Fitting a nanobody to a bacterial DUF433 protein

How does a binder cover greasy side chains while also accommodating the charged ones beside them? That is the problem posed by a mostly helical site on a bacterial DUF433 domain-containing protein, where isoleucines, leucines and aromatic rings lie among acidic and basic residues. Here we compare nanobody variants against it, one mutation at a time. All structures and binding outcomes are computed predictions rather than measurements.

The target sequence: MGTLDQHIDVTPGIVGGKPRIAGHRITVSDIVIWHDRMGKSADEIATEYDLSLSDIHAALAYYFDHRSEIDQTINDGREFLDALRKTTPSKLASKINQNRAA

The starting nanobody: DVQLVESGGGLVQPGGSLRLSCAASGHTLGIMIMGWFRQAPGKEREFIGAIVIFLDETYYAVSEKGRFTISRDNSKNTLYLQMNSLRPEDTAVYYCAAQKSYFDGSFLNNPDYWGQGTLVTVSS

In silico complex, binder last:
């Protein structure tokens, strides 16, 4: 049992300090992508990932309160993947602590 | 959970072409990234390329520019790797990989799911 603010954790060193579902490595941005970009229902996500509907709706509420931050996180991930076209994967992997991992 | 099964490997002459397939089954809802890796004898596993499903965009390692093409059949949960102009140094076990969470670099190092691999041998 928990309050709404017990659903979302921000912990340095866990998934890059990104907002996530407490007790999981699933981030708020993951929930936003599944729900808003891929059209998965809250019920589908809850069943597939063993999450409560409260977890999912807390993540979506968090998103609305932190929209520019979460949208930027999604966009930064795209920019990282674009960088794969400009260097070898081994060099990129060894520098994974670049601005996103740090 | 999620099972990935590669097929299409085999023996091919230098300059030839081969198309690999990766069929995903099980709990595939929410897979965000699928991609290809390979491991030649005595070498580290090497990233080839990936597709980010919700963007419908493919990303290739710079070393594979122009010879390999990744595509996907949404209706069959199947990822393809078309390999052209094959060379002896392309000989490797080719692996399909998948990930349910979007980026933080983990796909390059530790994707959530791996297939068993399919052997491609390029030799005369």
């Amino acid at each position: 049992m928990g309050t709404l603010d017990q659903h979302i954790d921000v912990t340095p060193g866990i998934v890059g300090g990104k907002p996530r579902i407490a007790g999981h490595r699933i981030t708020v941005s993951d929930i936003v992508i599944w729900h808003d970009r891929m059209g998965k229902s809250a019920d589908e996500i809850a069943t597939e990932y063993d999450l409560s509907l409260s977890d999912i709706h807390a993540a979506l509420a968090y998103y609305f309160d932190h929209r520019s931050e979460i949208d930027q996180t999604i966009n930064d991930g795209r920019e990282f993947l674009d960088a794969l076209r400009k260097t070898t994967p081994s060099k990129l992997a060894s520098k994974i602590n670049q601005n996103r991992a740090a | 959970d999620v099972q990935l099964v590669e097929s299409g490997g085999g023996l091919v002459q230098p300059g030839g072409s081969l198309r690999l397939s990766c069929a995903a089954s099980g709990h595939t809802l929410g897979i965000m990234i699928m991609g290809w890796f390979r491991q030649a004898p005595g070498k580290e596993r090497e990233f080839i390329g990936a597709i980010v499903i919700f963007l419908d965009e493919t990303y290739y390692a710079v070393s594979e520019k122009g010879r390999f093409t990744i595509s996907r059949d949404n209706s069959k949960n199947t990822l393809y790797l078309q390999m052209n102009s094959l060379r002896p140094e392309d000989t490797a076990v080719y692996y399909c990989a998948a990930q349910k969470s979007y980026f933080d670099g983990s796909f390059l190092n530790n994707p959530d799911y791996w297939g068993q691999g399919t052997l491609v041998t390029v030799s005369s």

Residues are numbered sequentially along each chain, without an antibody numbering scheme. The nanobody meets the target with all three of its binding loops, CDR1, CDR2 and CDR3, and with part of its framework. Each mutation is made in the best nanobody so far, the current lead, and compared with it.

Thr58Tyr, in CDR2, leaves predicted binding about the same. Neither the small threonine nor the much larger tyrosine keeps in touch with the target, so the added ring appears to have nothing to work with. The starting design remains the current lead.

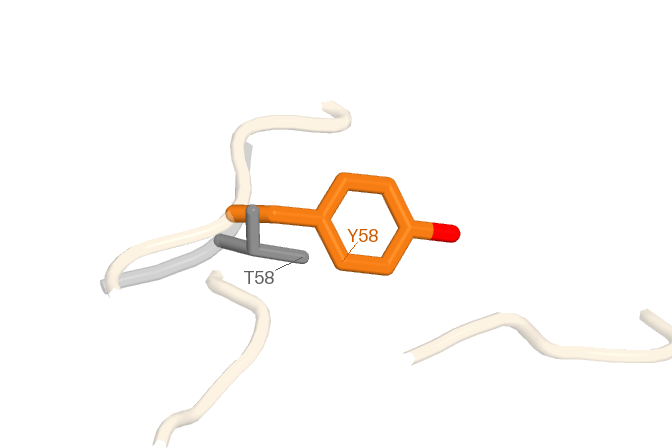
Thr58Tyr, with the old side chain gray and the new one orange; target residues, blue in these close-ups, are too distant to be drawn here. Throughout, dashed lines are the polar contacts of just the one model drawn; the text follows the consensus of the predictions, so the two can differ.

Next door, Glu57Trp is predicted to weaken binding. The glutamate has no lasting target contact in the starting design, yet with tryptophan the nanobody cannot be placed reliably. The added bulk or the missing charge could be responsible, but no lost contact explains the result.

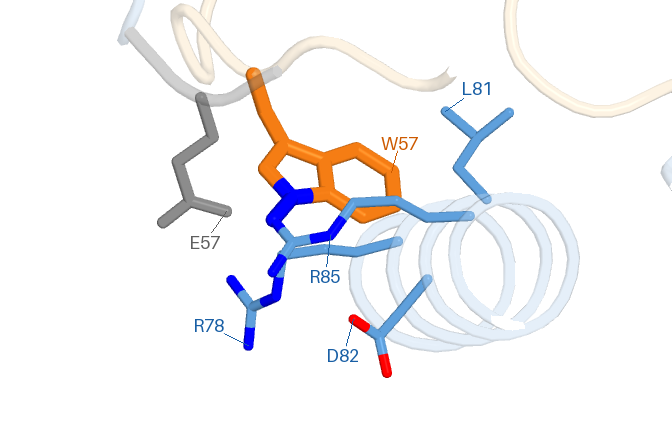
Glu57Trp with target residues Arg78, Leu81, Asp82 and Arg85.

Leu55His, also in CDR2, comes out behind in the prediction. The leucine has no consistent partner on the target, and with the more polar histidine the arrangement of the complex becomes uncertain. Again, the contacts leave the cause open.

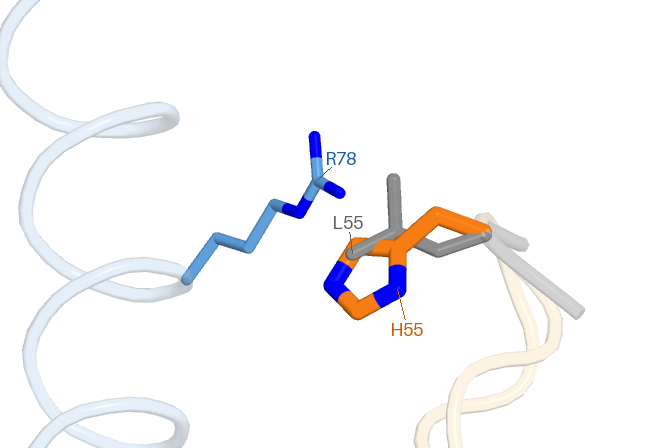
Leu55His with target residue Arg78.

Tyr59Thr finishes about level by the score. The CDR2 tyrosine rests against the target's Leu81, whereas threonine meets Phe80 as the nanobody shifts. Binder Ser101 gains a hydrogen bond to target Asp30, while binder Leu108 lets go of target Phe80, among other exchanges. These gains and losses may cancel, and the mutation is not kept.

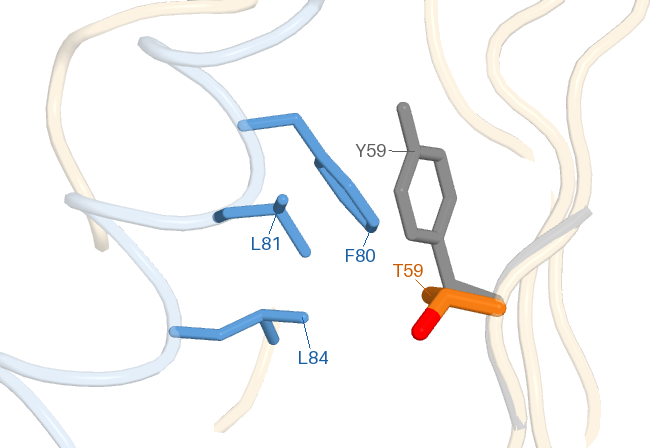
Tyr59Thr with target Phe80, Leu81 and Leu84, the old binder overlaid on the new pose.

Phe54Ser brings a large predicted loss. This CDR2 phenylalanine lies against the target's Ile33 and Met38, both hydrophobic, and the serine variant finds no convincing binding position. A short, polar side chain probably cannot cover the greasy surface that suits the ring.

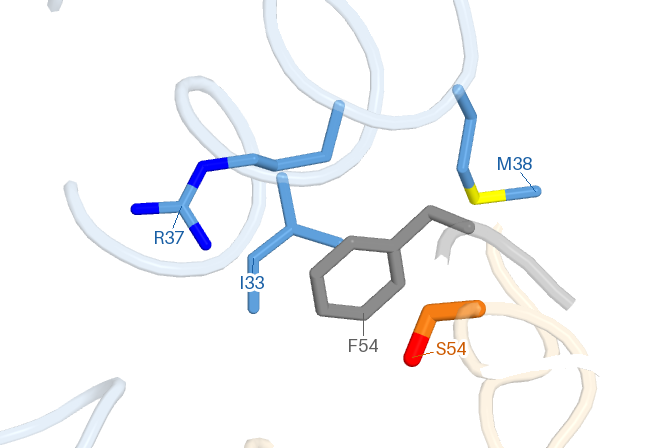
Phe54Ser with target residues Ile33, Arg37 and Met38.

In CDR3, Phe103Leu makes little difference to the prediction. The phenylalanine only grazes the target's Lys18 and Gly77, while leucine settles against Lys18, Ser29 and Thr73. Binder Tyr102 also picks up target Leu81. Extra contacts do not automatically make a better design, and the starting sequence stays in place.

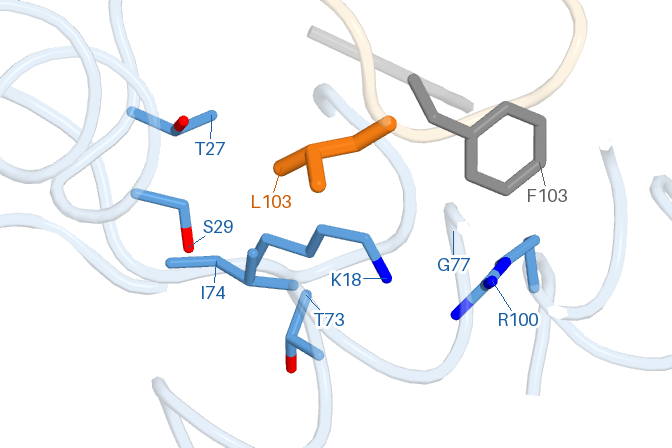
Phe103Leu with target residues including Lys18, Ser29, Thr73 and Gly77.

Tyr102Trp is predicted to strengthen binding. The CDR3 tyrosine sits among the target's Ile33, Ile74 and Gly77 and hydrogen-bonds to the backbone of Ile74. Tryptophan preserves all of this, extends to target Arg78 and Leu81, and adds a hydrogen bond from its own backbone to target Asp30. Its double ring likely covers this largely nonpolar surface more fully while still offering a hydrogen-bond donor. This variant becomes the current lead.

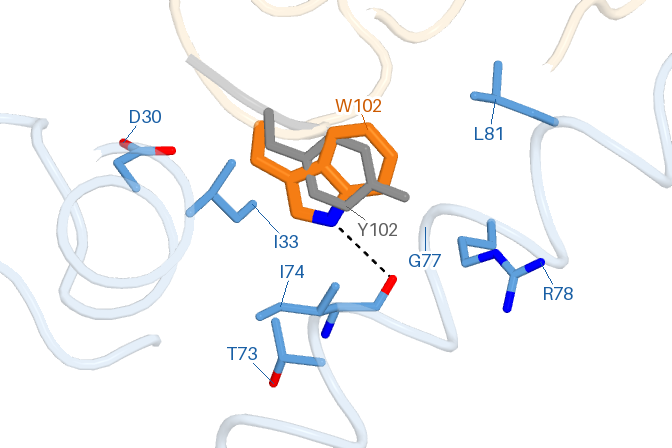
Tyr102Trp with target residues including Asp30, Ile33, Ile74, Gly77, Arg78 and Leu81.

With Lys100Trp, predicted binding is essentially unchanged. The CDR3 lysine forms a salt bridge, a pairing of opposite charges, with target Glu48 and leans on Tyr49. Tryptophan instead touches the target's Arg25, Ile26, Trp34 and Tyr49. The nanobody shifts and loses other contacts, including a salt bridge that the current lead makes between binder Glu57 and target Arg78. The new packing seems only to repay those losses, so lysine stays.

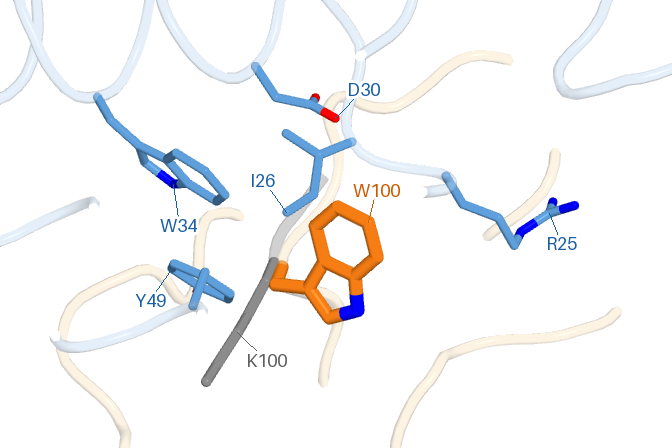
Lys100Trp with target Arg25, Ile26, Asp30, Trp34 and Tyr49, the old binder overlaid on the new pose.

Phe54Arg is predicted to diminish binding sharply. In the current lead, the ring contacts the target's Ile33, Arg37 and Met38, but the arginine variant yields no dependable model of the complex. Arginine would bring a positive charge to a greasy patch beside another arginine. Together with the serine result, this suggests that the position needs hydrophobic character and that size alone is insufficient.

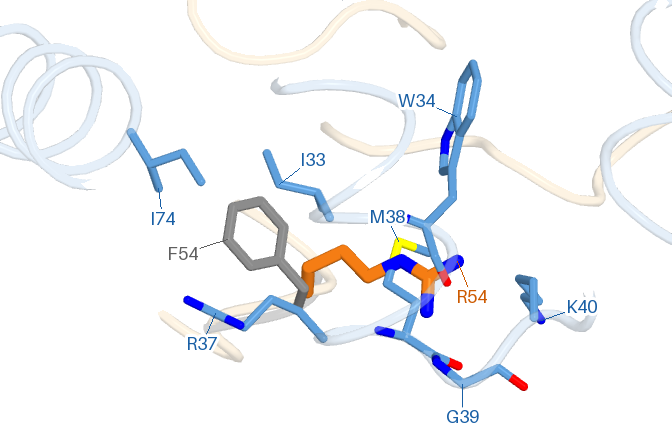
Phe54Arg overlaid on the earlier design's pose, with target residues including Ile33, Arg37 and Met38.

Asp104Ser, in CDR3, produces neither a predicted gain nor a loss. Neither residue holds a contact with the target. The nanobody shifts, letting its Ser101 hydrogen-bond to target Asp30 and its Phe103 reach target Ser29 and Thr73, but this brings no evident advantage and the mutation is left behind.

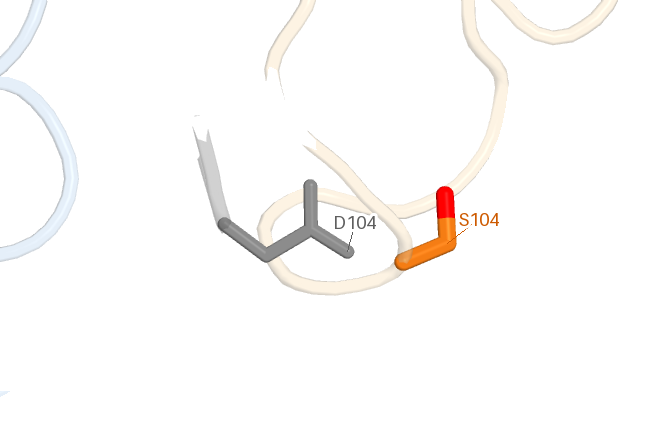
Asp104Ser, the old binder overlaid on the new pose, with no target residue near enough to draw.

Tyr59Lys is inferior by the score. The tyrosine now lies against the target's Leu81 and Asp82. Lysine makes a salt bridge with Asp82, but gives up Leu81 and puts its positive charge near target Arg78. Since threonine was tolerated here in the starting design, losing the ring is unlikely to be the whole explanation. Repulsion from the arginine may outweigh the new pairing.

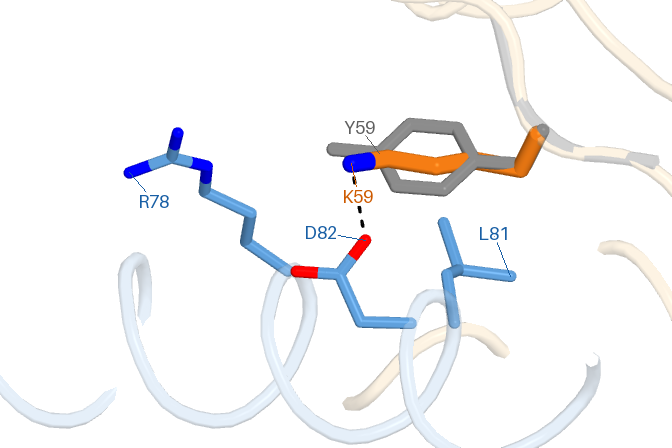
Tyr59Lys with target residues Arg78, Leu81 and Asp82.

In CDR1, Leu29Ser comes out ahead in the prediction. The leucine presses against the target's Lys40, Glu44 and Glu48, with a hydrogen bond from its backbone to target Tyr49. Serine trades these contacts for a hydrogen bond to Lys40. A small hydroxyl-bearing side chain plausibly suits these charged neighbours better than a greasy one does. The current lead now carries both Ser29 and Trp102.

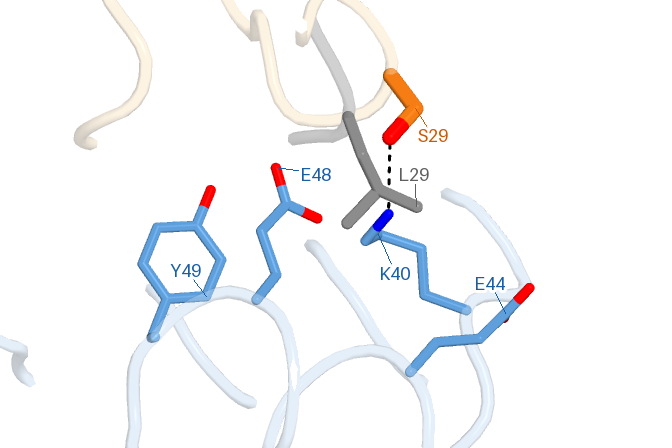
Leu29Ser with target residues Lys40, Glu44, Glu48 and Tyr49.

Trp102Leu falls far behind in the prediction. The backbone hydrogen bond to target Asp30 survives, but the packing against Ile33, Ile74, Gly77 and Arg78 disappears, along with the hydrogen bond to the Ile74 backbone. The nanobody adopts a different pose, with leucine against target Glu79. Being hydrophobic is apparently not enough here: leucine lacks the flat face and side-chain donor that tyrosine and tryptophan share.

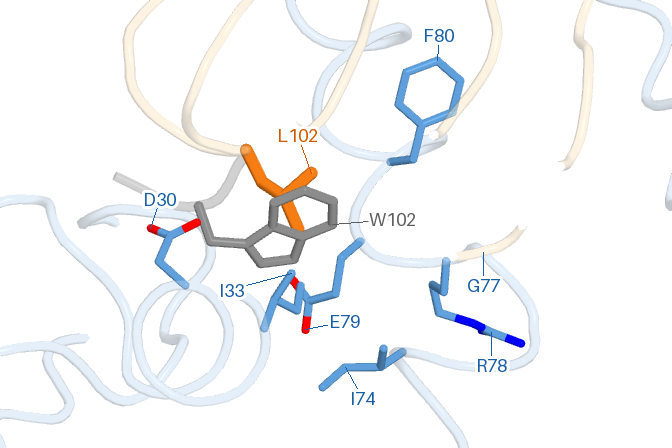
Trp102Leu with target residues including Asp30, Ile33, Ile74, Arg78 and Glu79.

Ser101Arg leaves the prediction about where it was. Serine at this CDR3 position only brushes the target's Asp30, and arginine does no more, despite its length and opposite charge. A nearby acid does not guarantee a salt bridge, and the current lead keeps its serine.

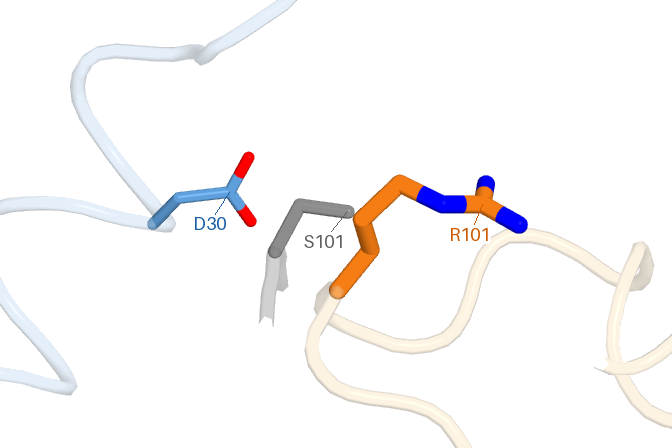
Ser101Arg with target residue Asp30.

Gly30Phe, in CDR1, is predicted to boost binding. Glycine offers only a backbone hydrogen bond to the target's Trp34. Phenylalanine retains it and lays a ring against target Trp34, Lys40, Glu44, Ile45, Glu48 and Tyr49. Binder His27 gains a hydrogen bond to target Glu48, while binder Ser29 loses its bond to Lys40. The ring probably fills space that glycine left empty, and unlike the earlier leucine at position 29, it packs against aromatic and aliphatic residues as well as charged ones. The mutation joins the current lead.

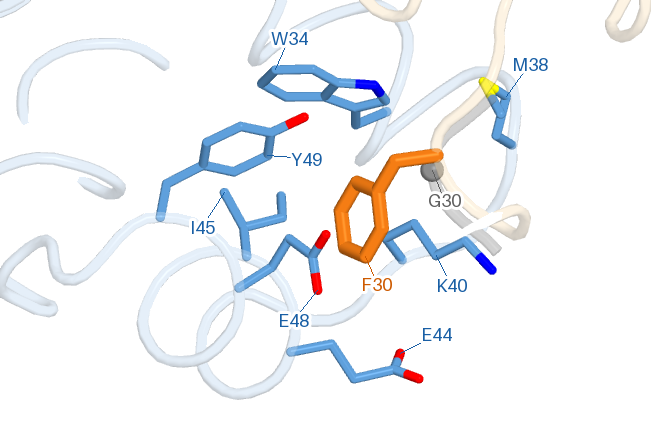
Gly30Phe with target residues including Trp34, Lys40, Glu44, Ile45, Glu48 and Tyr49.

Leu108Pro is roughly neutral in the prediction. Both residues, in CDR3, rest on the target's Phe80 and Leu84, so proline's compact nonpolar ring seems an adequate substitute. Binder Phe103 loses its contacts with target Gly77, Phe80 and Leu81 at no apparent overall cost. Leucine is retained.

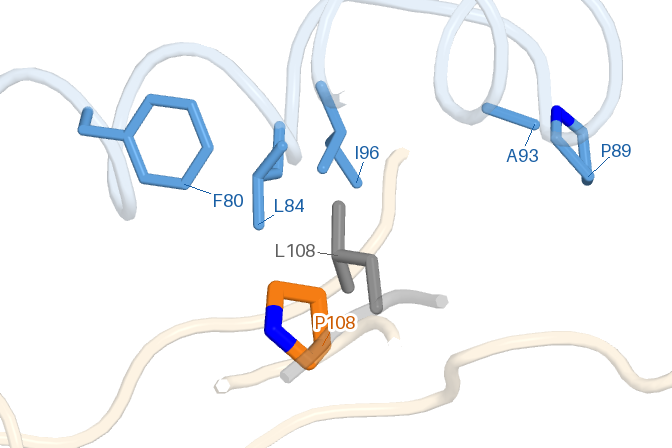
Leu108Pro with target residues including Phe80 and Leu84.

Phe54Trp is about even with the current lead by the score. Tryptophan keeps the phenylalanine's contacts with target Ile33, Arg37 and Met38 and adds Ile74. Unlike serine and arginine, it preserves a hydrophobic aromatic face, which may be all this patch needs. Phenylalanine stays.

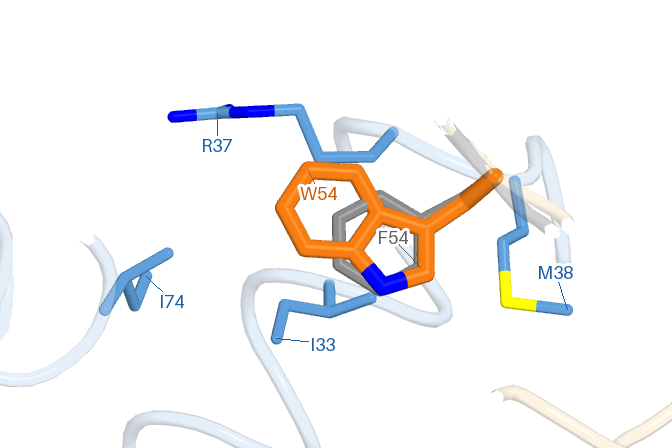
Phe54Trp with target residues Ile33, Arg37, Met38 and Ile74.

The best design overall combines Leu29Ser, Gly30Phe and Tyr102Trp. It comes out far ahead of the starting nanobody in the prediction, and its interface is modelled with confidence.

Its sequence: DVQLVESGGGLVQPGGSLRLSCAASGHTSFIMIMGWFRQAPGKEREFIGAIVIFLDETYYAVSEKGRFTISRDNSKNTLYLQMNSLRPEDTAVYYCAAQKSWFDGSFLNNPDYWGQGTLVTVSS

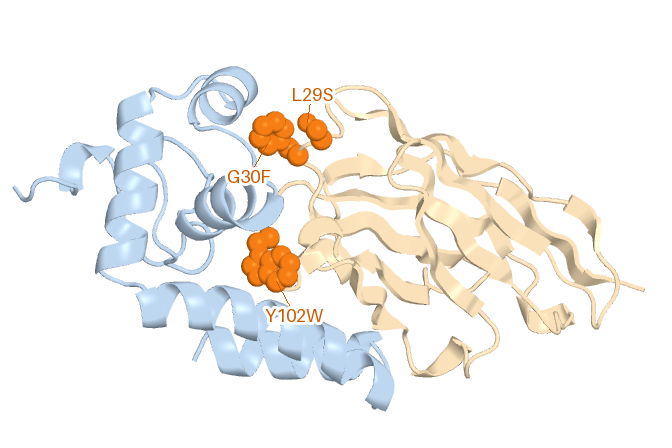
The final complex, with the target pale blue, the binder pale orange and the side chains from Leu29Ser, Gly30Phe and Tyr102Trp as orange spheres.

Against this target, the predictions favor an aromatic anchor in each binding loop. At binder position 30, phenylalanine covers the target's Trp34, Ile45 and Tyr49. At position 54, either phenylalanine or tryptophan suits target Ile33 and Met38. At position 102, tryptophan does best of the residues tried, spanning target Ile33 and the helix from Ile74 to Arg78 while hydrogen-bonding to that helix's backbone.

Around these anchors, the predictions prefer a small polar serine to leucine at binder position 29. The best design also pairs its Lys100 with target Glu48 and its Glu57 with target Arg78, and covers target Phe80 and Leu84 from position 108, where leucine and proline serve about equally. The changes to avoid most are a small polar or positively charged residue at 54 and the replacement of the ring at 102 with leucine. Lysine at 59, tryptophan at 57 and histidine at 55 are also predicted to weaken binding, while extra bulk at 58, 100 or 101 brings no predicted gain.